User: A tryptophan stands out on a helix at this site of a YdhG-like domain-containing protein from Lactobacillaceae. The binder is a nanobody, numbered sequentially along its chain.

Target: MAKFETLAAFLDSIPGPTNRQKLTDLIAWIPTQFPQLELRIAWNQPMFTDHGTFIIGFSAAKNHIAVAVEDFTLEHFRETISAAGYASTKRLFQMRWDQEWSQSLLKQLIAFNITDKQGVDAFWRKA

Starting nanobody: QVQLVESGGGLVQAGASLRLSCAASGSIRGGIIAVMGWYRQAPGKQRELVAAIIISSRSINYADSVKGRFTISRDRAKNMVYLQMNSLKPEDTAVYYCNFLPYDSTRQRRSWGQGTQVTVSS

In silico complex, binder last:
């Protein structure tokens, strides 16, 4: 499995220029909406943090973008995610490459984690 | 390190227009600028998006509160970004900041300047 040290290396690994552009635009859009977020590569994928705590992360599969928001937030928004048309697993939800990503959903998830994790200093929530 | 200098702020009456400018100085390290944008912060409030250009897709994103009134543009040759602000309202009163986000940062640390004050009187 390739190791990505930079955002550019991660994005260059995405096969197909249309899919690469879609994820590139998504990753660029998030800090336009939430300028306090900092991007870093962690767990071999782009992850956005606020004051050092994880907020949202993205990885790429053959057929979809996988989105991580932590189990707590995923469960809280499971019905909203389903209503937006996205399948979910226990730990992730999936935005197929042929789907439009929902700005409204992503704003809700990010805003929720920013607010709920204001007092969290660790990277992850405590289990 | 890129330095950003905002200018064009001032005190105006409601309904007036202003044009903000942002000049980039310093070197842009081998990277492609991903986003050019304007943000604002009113006293006691969080910094919020006003307008941004996603360079790769040429998408432009506006805050709902400024759509139809504000226009972001860029001059690629001069490394400038502008914000045309029409039909100004007292609610637009804030310090306005520009920011550029490069693609190739493994650690995106936004560097904010002093900003430019816009004050809109009723």
């Amino acid at each position: 499995m390739a190791k990505f040290e930079t955002l550019a290396a991660f994005l260059d690994s995405i096969p197909g220029p249309t899919n690469r552009q879609k994820l590139t635009d998504l990753i660029a859009w998030i800090p336009t909406q939430f300028p306090q977020l900092e991007l870093r590569i962690a767990w071999n994928q782009p992850m956005f943090t606020d004051h050092g705590t994880f907020i949202i992360g993205f990885s790429a599969a053959k057929n979809h973008i996988a989105v991580a928001v932590e189990d707590f937030t995923l469960e809280h928004f499971r019905e909203t995610i389903s209503a937006a048309g996205y399948a979910s697993t226990k730990r992730l939800f999936q935005m197929r490459w042929d789907q439009e990503w929902s700005q409204s959903l992503l704003k809700q998830l990010i805003a929720f984690n920013i607010t709920d994790k204001q007092g969290v200093d660790a990277f992850w929530r405590k289990a | 390190q890129v330095q950003l200098v905002e200018s064009g702020g001032g005190l105006v009456q409601a309904g007036a227009s202003l044009r903000l400018s942002c000049a980039a100085s310093g070197s842009i390290r081998g990277g492609i600028i991903a986003v050019m944008g304007w943000y604002r912060q009113a006293p006691g409030k969080q910094r919020e998006l006003v307008a941004a250009i996603i360079i790769s897709s040429r998408s432009i994103n506006y805050a709902d509160s400024v759509k139809g009134r504000f226009t972001i543009s860029r001059d690629r040759a001069k490394n400038m970004v502008y914000l045309q602000m029409n039909s100004l309202k007292p609610e637009d009163t804030a310090v306005y900041y520009c920011n550029f986000l490069p693609y190739d940062s493994t650690r995106q640390r936004r560097s904010w300047g002093q900003g430019t004050q816009v004050t809109v009187s009723s």

What kind of evidence do we have?

Model: Structures and outcomes alike are computed, with no experiment behind them. Each trial makes swaps in the template, the best nanobody so far, and is compared with it.

User: What happens with N61G/D104N? N61 in CDR2 grazes target W29, Q33 and Q103, and D104 in CDR3 grazes target A8.

Model: The pair comes out behind in the prediction. The model cannot place this variant reliably, so its contacts offer no explanation.

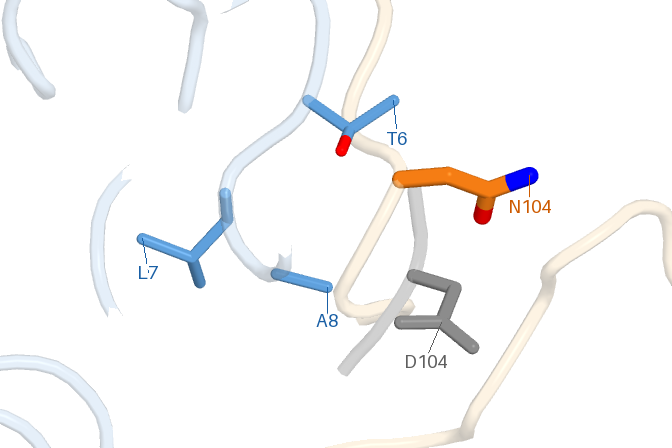
D104N beside target T6, L7 and A8, with the old side chain gray, the new one orange and target residues blue. These views use one predicted model apiece and draw its polar contacts as dashes; the text counts only contacts that most of the models share.

User: And S57L/T106K? S57 in CDR2 brushes target Q21 and D25, while T106 in CDR3 rests on target E5 and T6.

Model: These swaps are expected to reduce affinity. Again the binding arrangement is uncertain, and neither swap can be singled out.

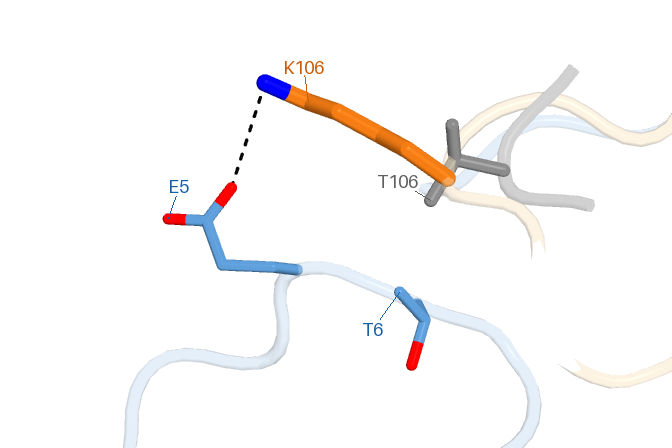
T106K near target E5 and T6.

User: R107 in CDR3 lies near another positive charge, target R40. What does R107K do?

Model: It comes out ahead in the prediction and becomes the template. K107 has no stable contact, but binder T106 now meets target R40, and binder R109 forms a salt bridge with target E38. Lysine is still positive, so the benefit probably comes from moving the charge away from R40.

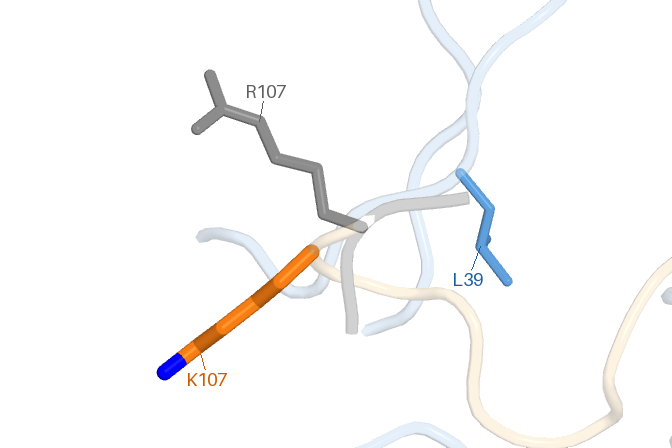
R107K near target L39.

User: What about A34N in CDR1, where the alanine makes no lasting target contact?

Model: A34N is expected to enhance affinity and is kept. The asparagine makes no lasting contact either, but binder I32 and Y103 reach target L7, and binder I33 reaches target T24. The two contacts just gained disappear, as does binder A52's with target T32. The effect seems indirect, perhaps through the shape of CDR1.

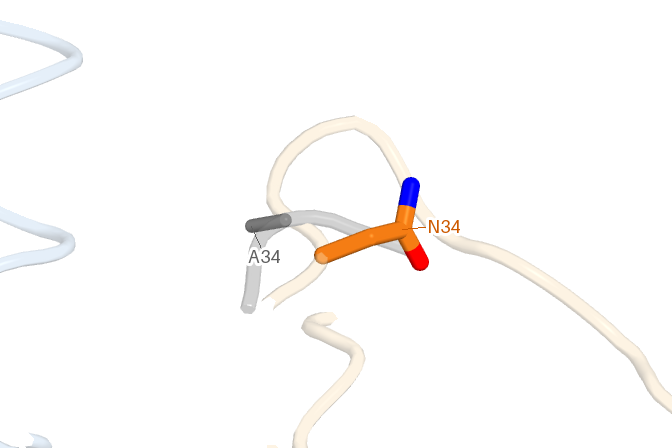
A34N, with no target residue close enough to draw.

User: Q108 in CDR3 hydrogen-bonds to the backbone of target L37. How does Q108N fare?

Model: The prediction puts it behind. N108 only skims target L37 and E38, perhaps because the shorter amide cannot reach in this arrangement. Binder Y103 gains target I27 and F48, while binder I54 loses target W29.

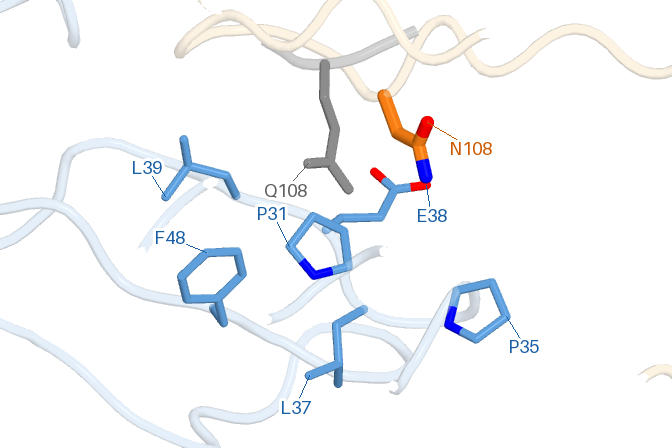
Q108N among target P31, P35, L37, E38, L39 and F48.

User: And N61D/Y103S? N61 still grazes the area around target W29, and Y103 in CDR3 lies against target L7 and L39.

Model: Affinity is expected to fall. D61 hydrogen-bonds to target W29 and Q33, but S103 hardly reaches the leucines, and binder I54 loses W29. Lost hydrophobic packing may outweigh the new bonds, though the swaps are not tested separately.

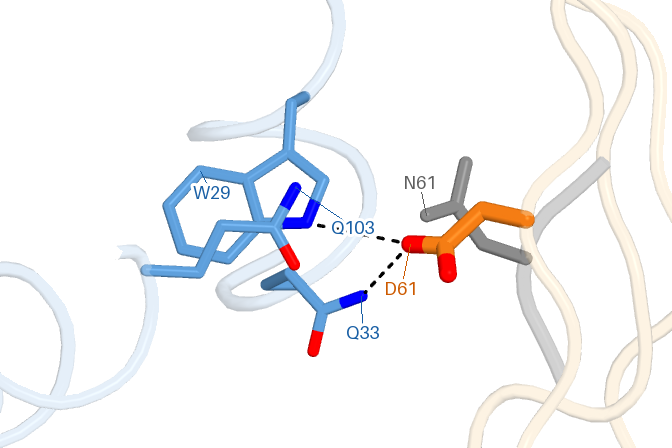
N61D beside target W29, Q33 and Q103.

User: What about Y103I/Q108N, replacing both the tyrosine on those leucines and the glutamine bonded to target L37?

Model: Together they come out ahead in the prediction, and both are carried forward. I103 settles on target A28 and P31, and N108 keeps the backbone bond. Binder S57 bonds to target Q21, while binder S59 bonds to target D25 and binder I54 packs against it. Binder I33 loses target A28, and I54 loses W29.

Since Q108N alone falls behind, Y103I makes the difference here. A compact hydrophobic side chain may let the nanobody sit better against the helix.

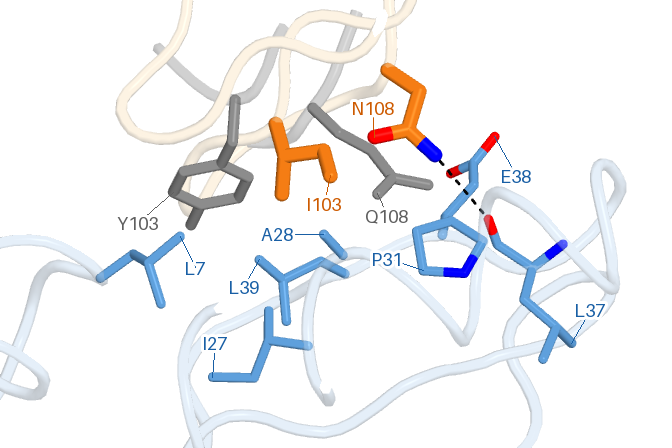
Y103I/Q108N among target L7, I27, A28, P31, L37, E38 and L39.

User: S105 in CDR3 lightly touches target E5, T6, L7, L39, R40 and I41. What does S105Y do?

Model: It is expected to reduce affinity, so the serine stays. Y105 packs against target T6, but the ring may be too bulky among so many neighbors.

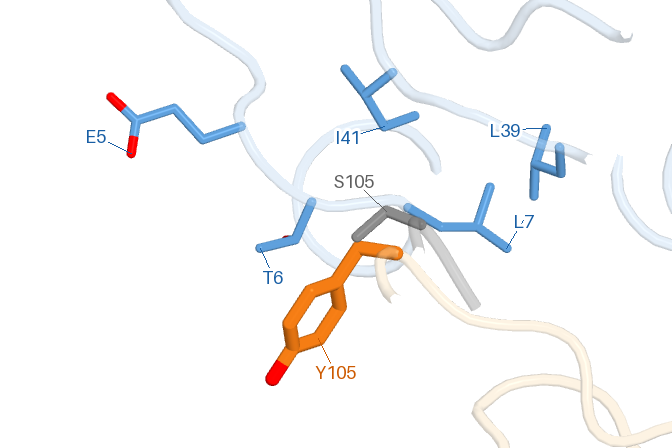
S105Y among target E5, T6, L7, L39 and I41.

User: And L101K in CDR3, where the leucine covers target P31?

Model: This one trails the template in the prediction. K101 trades the proline contact for a salt bridge with target E38. An exposed ion pair competes with water and probably cannot repay the lost nonpolar packing.

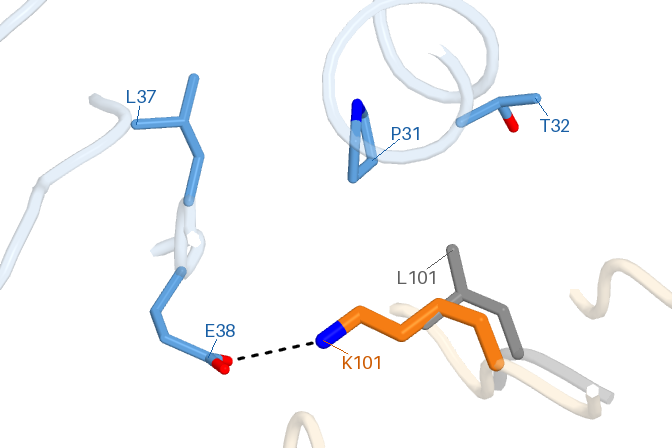
L101K near target P31, T32, L37 and E38.

User: How about S59T/S105N? S59 in CDR2 hydrogen-bonds to target D25, and S105 has those same light contacts.

Model: The pair is expected to enhance affinity and joins the template. T59 keeps the bond and adds packing on D25, plausibly through its extra methyl group. N105 rests on target T6, as tyrosine does, but with less bulk. Either swap could be responsible.

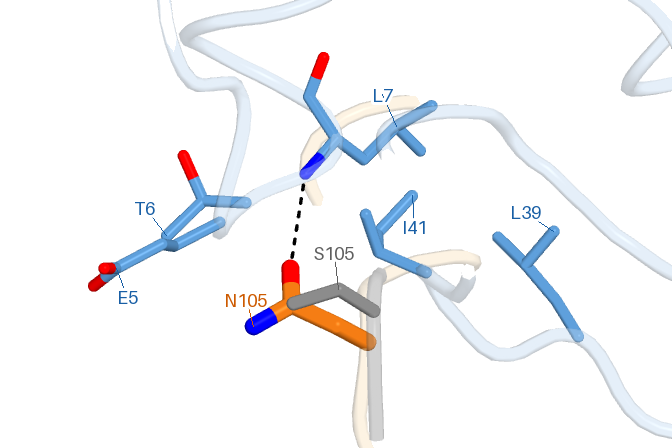
S105N among target E5, T6, L7, L39 and I41.

User: What of I32F/S57E? I32 in CDR1 sits on target L7 and A8, while S57 bonds to target Q21 and D25 and packs against Q21.

Model: They come out far behind in the prediction. F32 adds target L11, which binder I33 loses, and E57 holds no stable contact. Replacing a hydrogen-bond donor with an acid near target D25 is a plausible cause, but the phenylalanine may contribute.

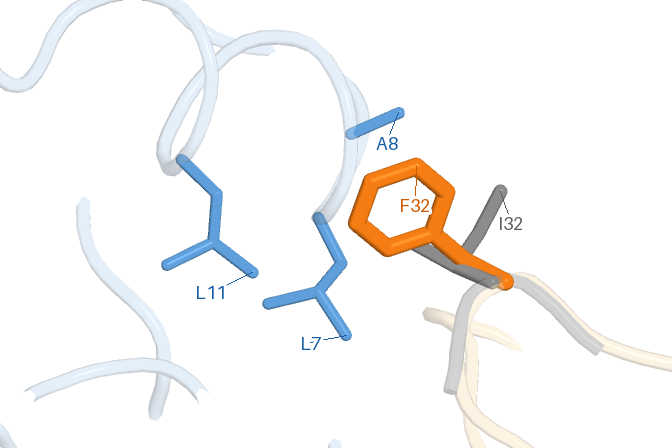
I32F beside target L7, A8 and L11.

User: I33 in CDR1 nestles among target L7, L11, T24 and I27. What happens with I33T?

Model: A large drop in affinity is expected. T33 touches only target T24 and A28, and binder I32 shifts from target L7 to L11. The smaller, polar threonine probably leaves this hydrophobic patch poorly covered.

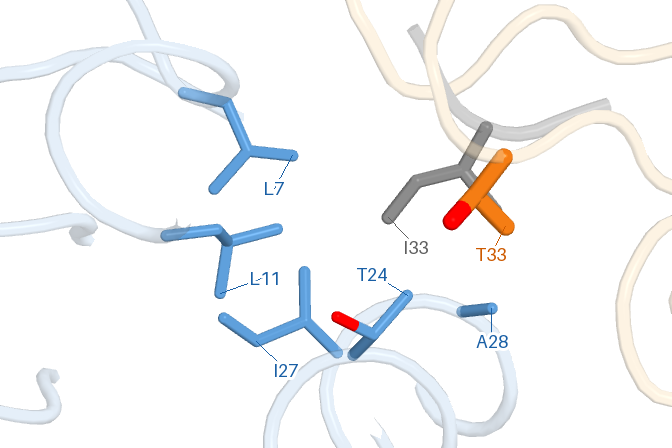
I33T among target L7, L11, T24, I27 and A28.

User: And T59R/N105Y? T59 bonds to and packs on target D25, and N105 lies on target T6.

Model: The template stays ahead in the prediction. R59 forms a salt bridge with D25, Y105 keeps T6, and binder N108 regains its intermittent bond to target L37. However, binder I33 loses target L7, L11 and I27, suggesting that the bulkier pair displaces it.

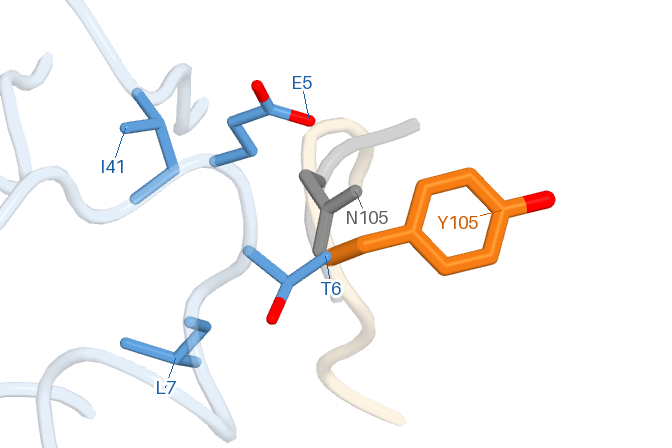
N105Y near target E5, T6, L7 and I41.

User: What does N61H/K107D do? N61 brushes target W29 and Q103, and K107 brushes target E38.

Model: Predicted affinity is essentially unchanged, so the template stands. H61 packs on W29 and bonds to Q103, while D107 puts a negative charge near E38, and binder I33 loses target L11. Gains and losses may cancel.

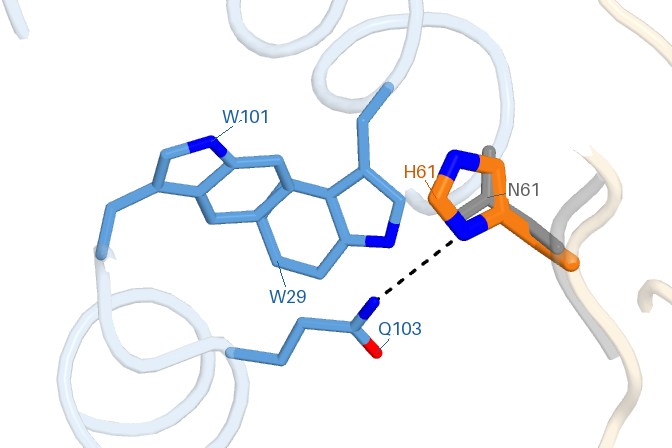
N61H beside target W29, W101 and Q103.

User: R110 in CDR3 bonds to the backbone of target P31 and lies against target P35. How does R110H fare?

Model: It is expected to enhance affinity and is kept. H110 preserves both contacts. Binder N105 gains bonds to the backbone of target L7 and A8, and binder N108 bonds to that of target L37. Binder I32, I33 and I103 lose target L7, L11 and P31, respectively. The compact ring may let CDR3 settle closer to the target backbone.

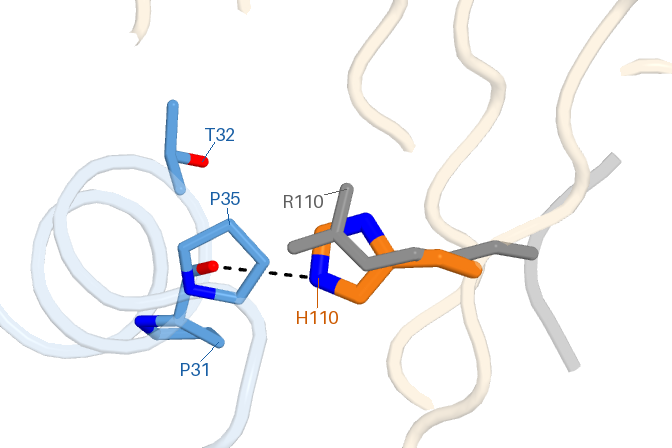
R110H beside target P31, T32 and P35.

User: Which design is best overall?

Model: The one carrying A34N/S59T/Y103I/S105N/R107K/Q108N/R110H. It comes out far ahead of the start in the prediction, with a confidently modelled interface.

Final nanobody: QVQLVESGGGLVQAGASLRLSCAASGSIRGGIINVMGWYRQAPGKQRELVAAIIISSRTINYADSVKGRFTISRDRAKNMVYLQMNSLKPEDTAVYYCNFLPIDNTKNRHSWGQGTQVTVSS

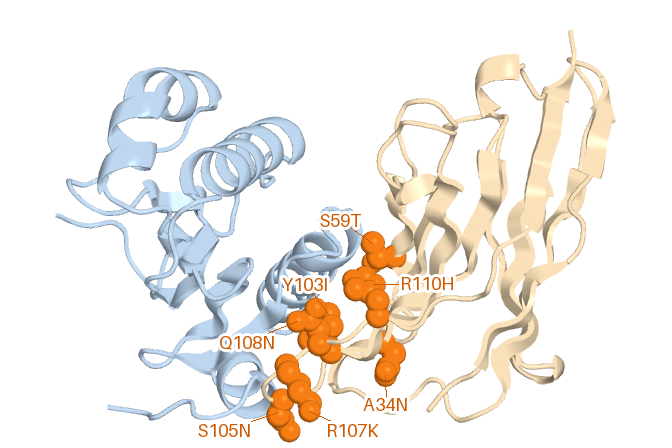
The final complex, with the target pale blue, the binder pale orange and the changed side chains as orange spheres.

User: What does this target want from a binder?

Model: The predictions favor aliphatic side chains against its helices: binder I33 on target L7 and T24, binder L101 on target P31, and binder I54 and I103 on target A28. Framework Y39 and L49 meet target T32.

Around that core, they favor modest hydrogen-bonding side chains. Binder S57 and T59 serve target D25, while binder N105, N108 and H110 bond to the target backbone. Asparagine at binder 34 and lysine at 107 seem to help indirectly.

They disfavor threonine at binder 33, lysine at 101, tyrosine at 105 and, less certainly, serine at 103 or an acid at 57. New salt bridges that cost hydrophobic packing are not expected to improve affinity here.